# Side-chain replacements in a minibinder for a Bacteroidota heme-binding protein

Target sequence: MYTVEKISSEQALKLISFCVEKMKKLNRSAAISVCGPEGELVAFVRMDGTSPAASRIAQNKAYTSAIDRTPTSKMGERMRGKDNPAFWGDERVTGFGGGVPITQNGKVIGAIGVSGLPEADDEKLANDAVMSVFKQQN

Starting binder sequence: MKLSREEKVARAQAAVERFLADLRRRDPEAAATISGVEIVRDGDPRALFELRGGKATLIGTKDVPDPRQ

In silico complex, binder last:
Amino acid sequence: MYTVEKISSEQALKLISFCVEKMKKLNRSAAISVCGPEGELVAFVRMDGTSPAASRIAQNKAYTSAIDRTPTSKMGERMRGKDNPAFWGDERVTGFGGGVPITQNGKVIGAIGVSGLPEADDEKLANDAVMSVFKQQN
Amino acid sequence: MKLSREEKVARAQAAVERFLADLRRRDPEAAATISGVEIVRDGDPRALFELRGGKATLIGTKDVPDPRQ
Repeated sequence: MYTVEKISSEQALKLISFCVEKMKKLNRSAAISVCGPEGELVAFVRMDGTSPAASRIAQNKAYTSAIDRTPTSKMGERMRGKDNPAFWGDERVTGFGGGVPITQNGKVIGAIGVSGLPEADDEKLANDAVMSVFKQQN
Repeated sequence: MKLSREEKVARAQAAVERFLADLRRRDPEAAATISGVEIVRDGDPRALFELRGGKATLIGTKDVPDPRQ
């Protein structure tokens, strides 16, 4: 028997709050999704003006990062290489950067996905949010 | 273990309202940009909230009537 630590809904909402504040300062809209370590949704927020596609993509970024335990930009590198994306057997898996895992005590407790900026900026915002709430050093 | 479904929804709504109030205190313009919030507490049903005039209204876990229809 082992236990799995999971991000709380309160912690998820703190991450989302950080992202919304930053997006407003940029005068941009985003969808932000936070999930547990098995990809199960914990909290999701959509800002006005965010496309339906961005909403789905943010959720897929969080999901992918949680189950693969890596940033989705790394998945994107694999997909542009020799990997056939269809071999994952899961349509939610995405290589769009902007999903990052949330790690505590060496274990993934969830993941966050941001969609609304260029991929590198989405990823930076996601990392900054995790650093702000969990004070992790990458 | 013995929370009713109504009590679970009430706690979800309280969490969303606290999130909005806290964000509104720090950045009211940012808080005003949020149109929808979804939350899943402890594996309970997903609760969907519509934000209107700064008020969170539950619009679904499954069959919640939409007042705009």

The target is a heme-binding protein from Bacteroidota, or possibly one domain of it. The site combines a helix face, running from target Ser9 to Lys24, with a strand from target Val42 to Met47. The 69-residue binder pairs its first strand with the target strand and sets its two helices against the target helix.

Every statement about binding here rests on computed structures and rankings, not on experiments. Each variant is compared with the parent sequence, meaning the best design up to that point. Residues belong to the binder unless identified as the target's.

## The second helix and the strands

Variant 1 changes Glu29 to Pro and Ala32 to Ile, both in the second helix, and ranks far lower than the starting design. The original residues only graze target Lys24 and Asp48, respectively, yet the variant cannot be placed reliably on the target. Proline restricts the backbone and isoleucine favors helices less than alanine, so either could disturb the local structure.

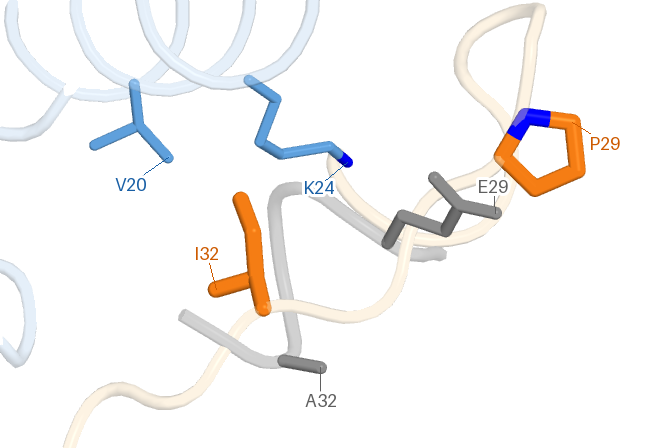
Glu29 to Pro and Ala32 to Ile, with old side chains in gray, new ones in orange, and target Val20 and Lys24 in blue. Each close-up shows one of several predicted models, with close polar atoms joined by dashes; some don't hold up in repeat predictions, and the text doesn't count them.

In variant 2, Glu38 to His in the first strand greatly decreases predicted affinity. Glu38 lies against target Phe44 and shares backbone hydrogen bonding with it, whereas His38 yields no dependable binding mode. Histidine offers the same backbone groups, which suggests that side-chain charge or shape matters here.

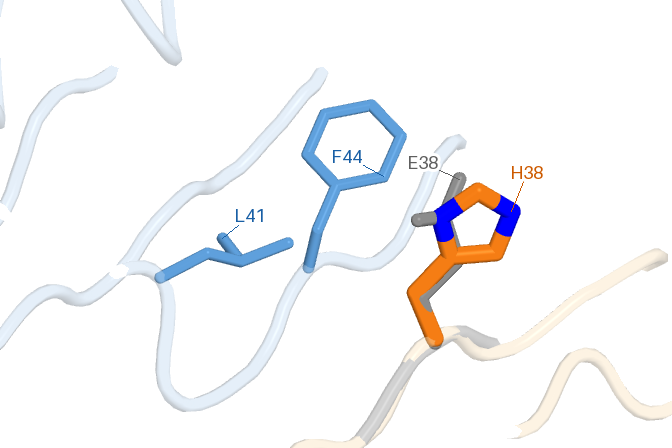
Glu38 to His, shown with target Leu41 and Phe44.

Variant 3 changes Arg46 to Lys in the second strand, ranks higher and becomes the parent sequence. Arg46 rests against target Leu41, while the smaller lysine keeps the positive charge but hardly reaches it. Elsewhere, Ser35 loses its hydrogen bond to target Asp48. These reduced contacts do not explain the gain.

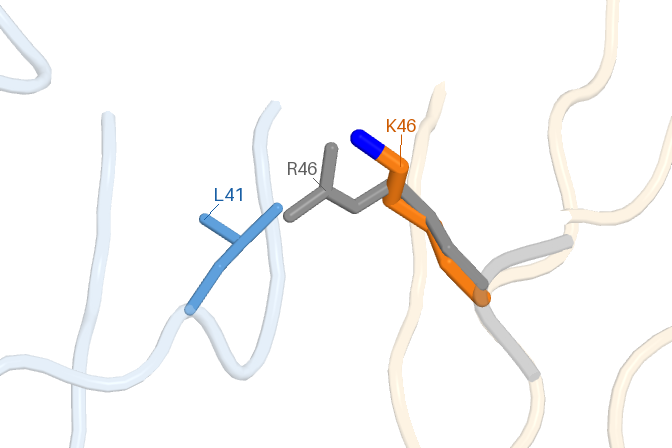
Binder Arg46 to Lys, shown with target Leu41.

With Ser35 to Arg and Glu38 to Lys in variant 4, predicted binding is much weaker. In the parent sequence, these first-strand residues hydrogen-bond to the backbone of target Arg46 and Phe44, respectively; the variant has no trustworthy placement. Added positive charge near target Arg46 may be unfavorable. The result also fits a preference for Glu38, although neither replacement is isolated.

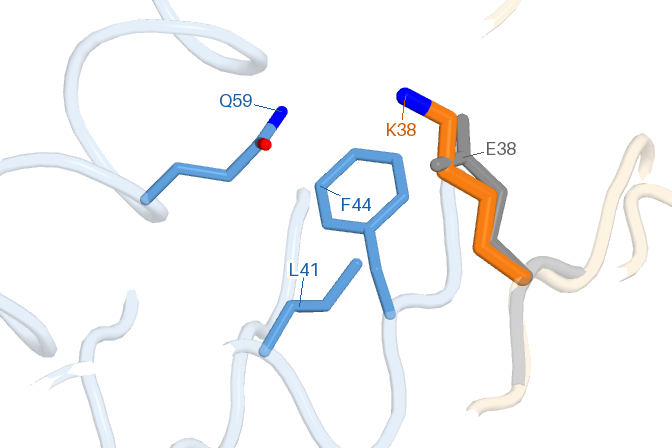
Glu38 to Lys, shown with target Leu41, Phe44 and Gln59.

Variant 5 combines Thr33 to Ser in the second helix with Ala47 to Thr in the second strand. The modelled interface improves, and both are carried forward. Ser33 retains backbone bonding to target Asp48 but gives up threonine's contacts with target Lys24 and Met47, and Ile34 now meets that methionine. Ser35 exchanges its bonds to target Arg46 for bonding to target Asp48, and Phe19 leaves target Val45. Binder position 47 has no persistent target contact in either form, so the gain could reflect a better fit at position 33 or threonine's preference for strands.

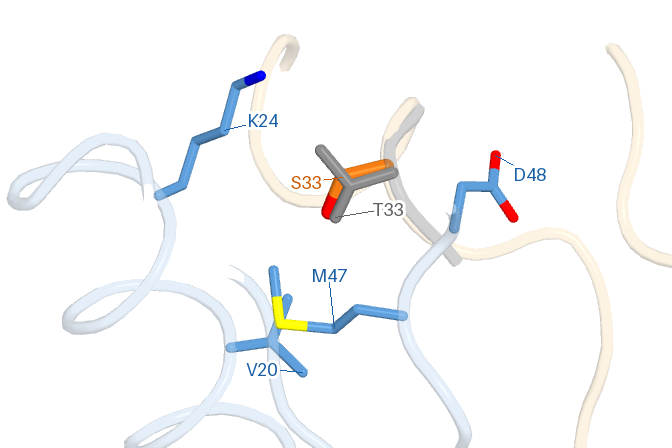
Thr33 to Ser, shown with target Val20, Lys24, Met47 and Asp48.

## Residues facing the target helix

Variant 6, Phe19 to Leu in the first helix with Ile39 to Asp in the first strand, is predicted to impair binding severely. Phe19 covers target Leu13, Ile16 and Ser17, and Ile39 touches target Ser9. After the replacements, the binder's position is too uncertain to assign contacts. Losing aromatic surface and placing a charge at a nonpolar strand position are both plausible causes.

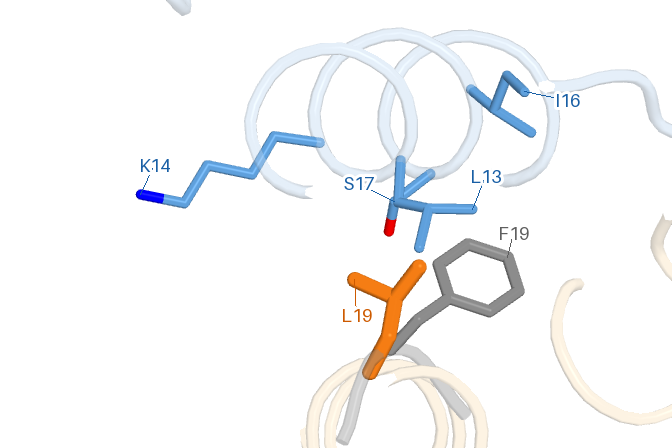
Phe19 to Leu, with the variant overlaid on the earlier design's pose beside target Leu13, Lys14, Ile16 and Ser17.

Variant 7 changes Ala30 to Ile in the second helix and Arg41 to Leu in a loop, and it ranks far lower. Ile30 meets target Val20, Glu21 and Lys24, as alanine does. Leu41 still touches target Ser9 but cannot reproduce arginine's hydrogen bond to it or its salt bridge to target Glu10. Ile34 also parts from target Met47, and Asp42 from target Lys6. The lost polar interactions may be responsible, though a β-branched residue in the helix could contribute.

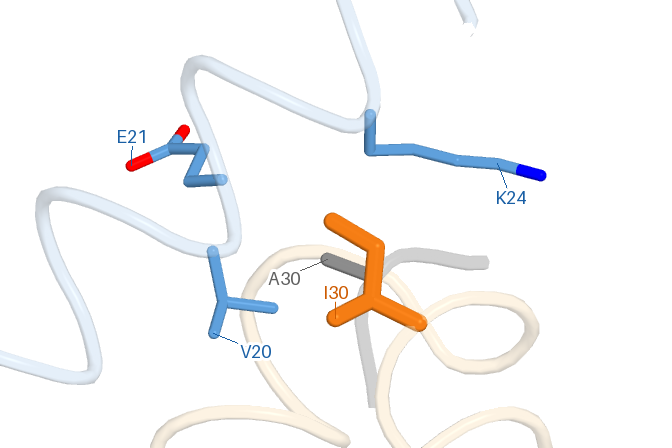
Ala30 to Ile, shown with target Val20, Glu21 and Lys24.

## The periphery of the interface

Arg68 to His, near the C terminus, leaves predicted affinity about the same in variant 8. Neither side chain engages the target consistently, which fits the lack of effect. The parent sequence keeps Arg68.

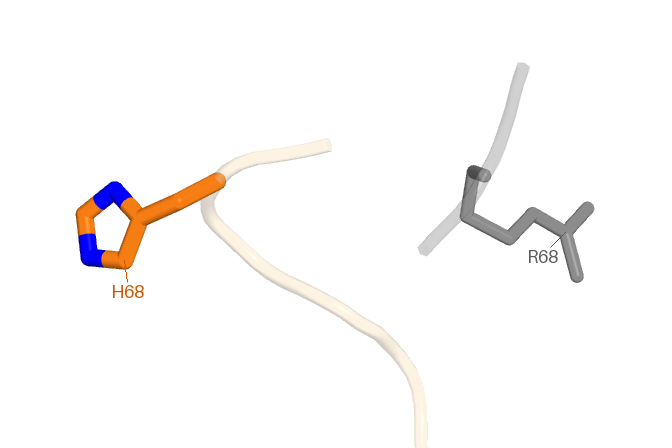
Arg68 to His, with the old binder overlaid on the new pose and no target residue close enough to draw.

Leu51 to Val, in the second strand, increases predicted affinity in variant 9, which becomes the parent sequence. Neither residue has a lasting contact with the target, so the effect is probably indirect, perhaps through valine's strong preference for strands. Ser35 recovers its bonds to the backbone of target Arg46, and Phe19 again reaches target Val45. In exchange, Arg18 loses its salt bridge to target Glu10, Ile34 its contact with target Met47, and Ser35 its hydrogen bond to target Asp48.

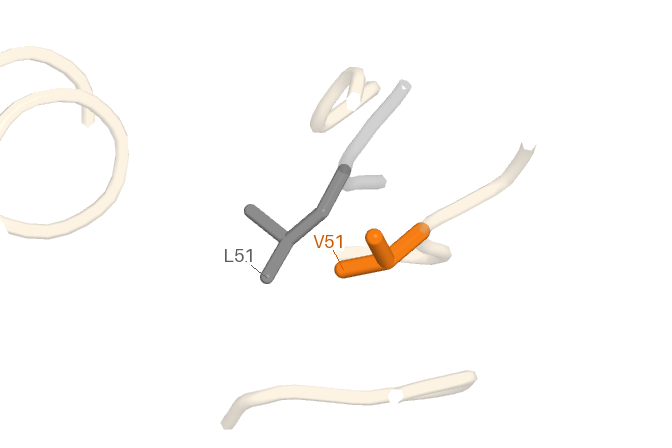
Leu51 to Val, with no target residue close enough to draw.

## The paired strand and the helical face

Variant 10 carries Gly36 to Ile and Val40 to Thr in the first strand, and the modelled interface deteriorates. Backbone pairing with target Arg46 and Val42 persists, and Ile36 adds contact with target Phe44 and Arg46. Thr40 lacks valine's contact with target Leu41, which Glu38 now touches. A hydroxyl in place of a methyl group may suit this nonpolar spot poorly, but the pair does not separate the two effects.

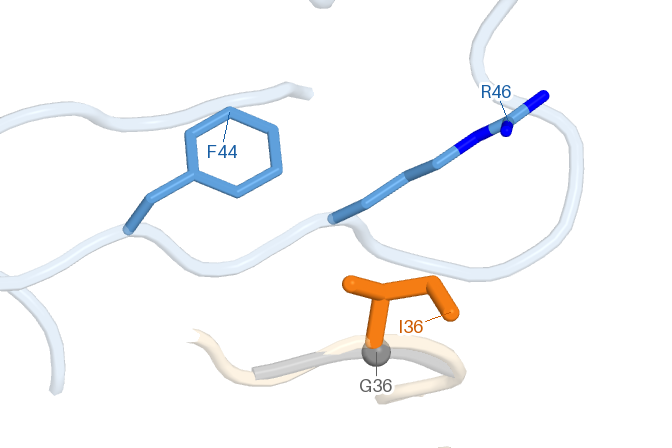
Gly36 to Ile, shown with target Phe44 and Arg46.

Variant 11 changes only Phe19 to Ile, and predicted binding is weaker. The aromatic ring spans target Leu13, Ser17 and Val45, linking the helix and strand of the site. Isoleucine reaches only the helix, at target Leu13 and Lys14, and Ser35 loses its bonds to the backbone of target Arg46. Despite some new contacts elsewhere, a shorter hydrophobic side chain appears unable to substitute for the ring.

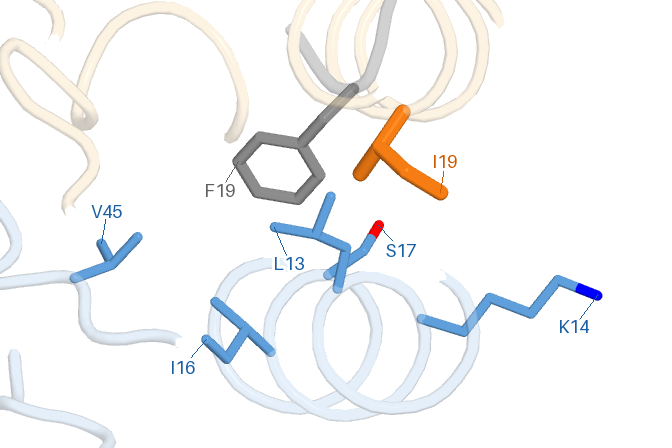
Phe19 to Ile, shown with target Leu13, Lys14, Ile16, Ser17 and Val45.

In variant 12, Asp27 to Tyr in the loop between the helices and Glu29 to Trp in the second helix sharply decrease predicted affinity. Tyr27 lies against target Glu21, removing a close approach of like charges, and Trp29 keeps contact with target Lys24. However, target Glu21 loses its salt bridge with Arg26 and its contacts with Leu23 and Ala30. The bulky rings may disrupt this arrangement enough to outweigh any relief of repulsion.

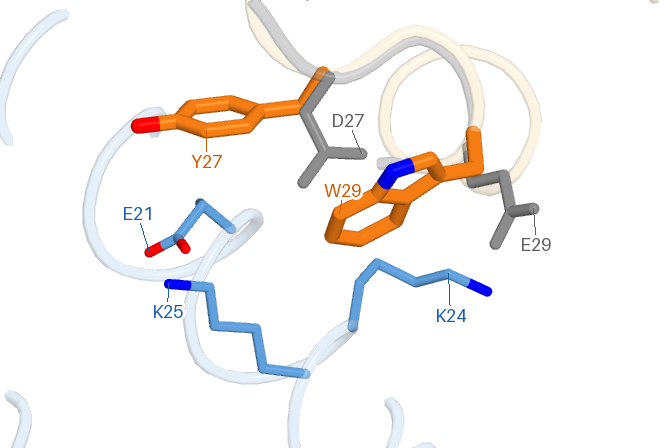
Asp27 to Tyr and Glu29 to Trp, shown with target Glu21, Lys24 and Lys25.

Variant 13, Gly36 to Glu with Val40 to Met, ranks about level with the parent sequence and is not retained. Glu36 forms a salt bridge with target Arg46, Met40 loses the contact with target Leu41, and both preserve backbone pairing. The gain and loss may cancel, or each may matter little.

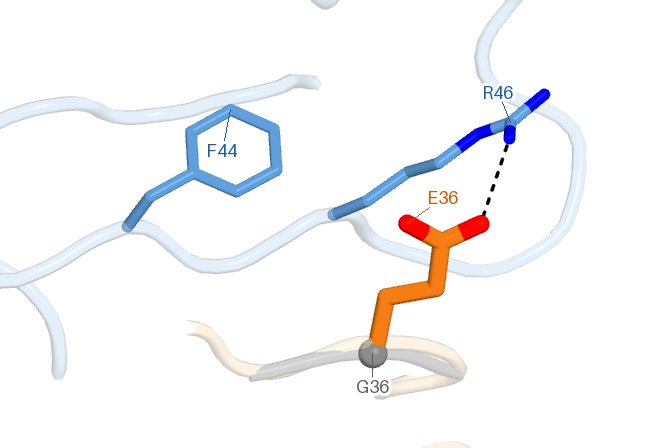
Gly36 to Glu, shown with target Phe44 and Arg46.

## The C-terminal tail and the first strand

Variant 14 introduces Arg68 to His into the current parent sequence, and predicted binding is essentially unchanged. Where arginine has no stable contact, His68 hydrogen-bonds to target Glu38, and Asp27 also settles against target Glu21. A bond from a presumably mobile tail may be worth little, and the replacement is not kept.

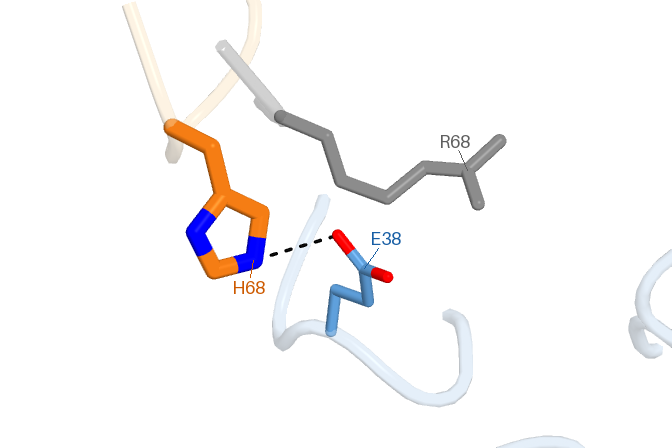
Arg68 to His, with the old binder overlaid on the new pose beside target Glu38.

Combining Gly36 to Ile with Arg68 to His in variant 15 makes little difference to the ranking, so the parent sequence stands. Ile36 again lies against target Phe44 and Arg46, while His68 has no regular partner. Ile39 gains contact with target Leu13, but Arg41 loses its bond to target Ser9 and Lys46 leaves target Leu41. Tolerance of Ile36 here points toward Thr40 as the liability in variant 10, without proving it.

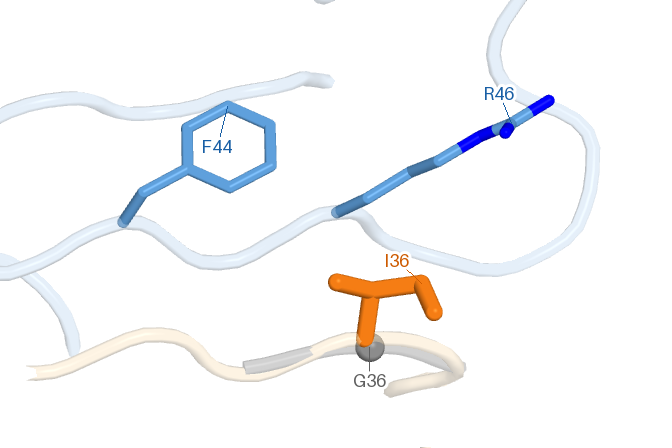
Gly36 to Ile in variant 15, shown with target Phe44 and Arg46.

## The second helix and its adjoining loop

Variant 16, Ser33 to Asp, is predicted to impair binding. Aspartate preserves backbone bonding to target Asp48 and adds a salt bridge with target Lys24, while Ala30 loses contact with target Glu21. The new ion pair may not repay the cost of drawing a carboxylate out of water near the acidic target Asp48.

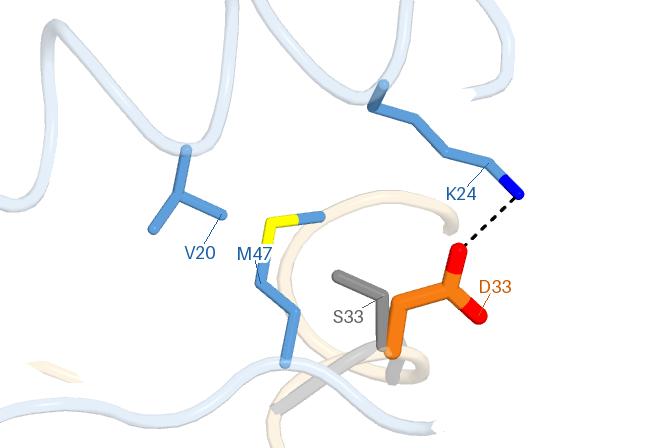
Ser33 to Asp, shown with target Val20, Lys24 and Met47.

With Ala30 to Leu in variant 17, predicted affinity holds steady and the parent sequence is retained. Like alanine, leucine touches target Val20, Glu21 and Lys24. Arg18 regains its salt bridge to target Glu10, Leu23 shifts from target Glu21 to Ser17, and Asp27 no longer sits close to target Glu21. Position 30 seems to accept a larger residue, so size alone is unlikely to explain variant 7.

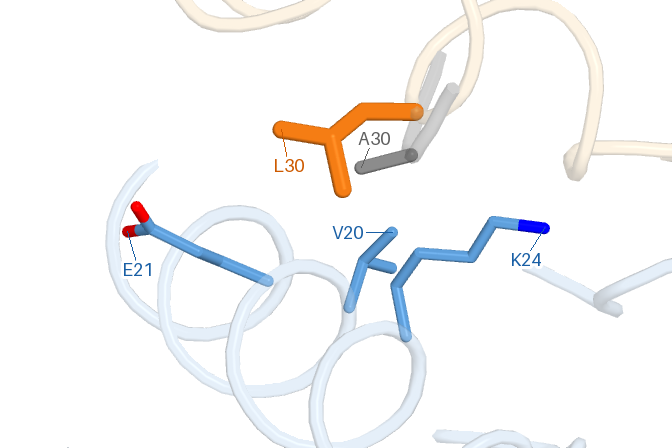
Ala30 to Leu, shown with target Val20, Glu21 and Lys24.

Variant 18 changes Ile34 to Phe in the loop before the first strand; it ranks about the same and is not adopted. Both side chains cover target Val20 and Val45, suggesting that this hydrophobic patch accepts either shape. New contacts elsewhere, including Ser33 with target Lys24, accompany losses such as Phe19's contact with target Val45 and Ser35's backbone pairing with target Arg46.

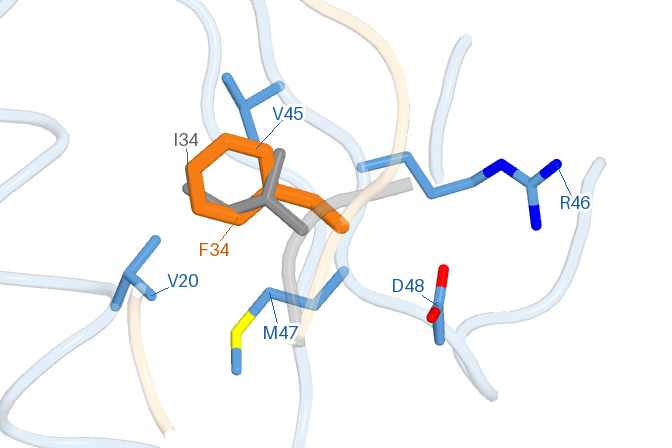
Ile34 to Phe, shown with target Val20, Val45, Arg46, Met47 and Asp48.

## The whole interface

The best design is variant 9, which carries Thr33 to Ser, Arg46 to Lys, Ala47 to Thr and Leu51 to Val. It ranks far higher than the starting design, and its interface is predicted with confidence.

Final binder sequence: MKLSREEKVARAQAAVERFLADLRRRDPEAAASISGVEIVRDGDPKTLFEVRGGKATLIGTKDVPDPRQ

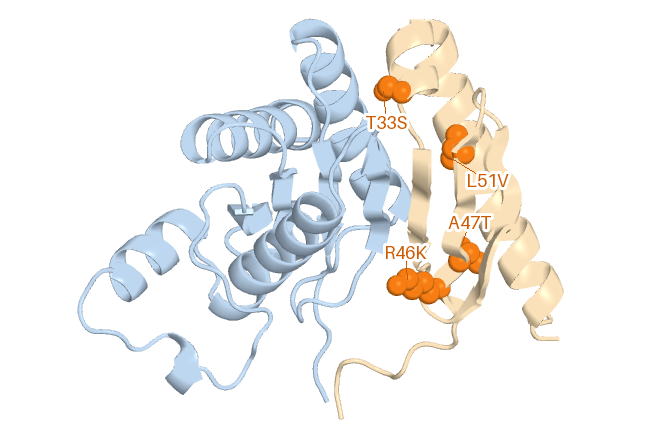
The final complex, with the target in pale blue, the binder in pale orange and side chains that differ from the start as orange spheres.

The predictions favor a binder whose residues 35 to 40 pair through their backbone with target Arg46, Phe44 and Val42. Along that strand they favor glutamate at position 38 and possibly a nonpolar residue at 40, while position 36 can accept larger side chains without evident benefit. Beside it, the preferred hydrophobic surface has an aromatic Phe19 reaching from target Leu13 to Val45, Val37 against target Val45, Ala or Leu at 30, and Ile or Phe at 34.

At the polar rim, the best model has Arg26 paired with target Glu21, Arg41 with target Ser9 and Asp42 with target Lys6, with a small neutral residue at position 33. The predictions also favor Lys46, Thr47 and Val51 in the second strand despite little direct contact, although Thr47 is assessed only together with Ser33.

They disfavor His38, Ile19 and Asp33 individually. As pairs, they disfavor Pro29 with Ile32, positive charges at 35 and 38, Leu19 with Asp39, Ile30 with Leu41, Ile36 with Thr40, and large aromatics at 27 and 29. Added salt bridges or bulk do not by themselves raise predicted affinity for this target; the gains come from modest replacements around the existing strand pairing and hydrophobic contacts.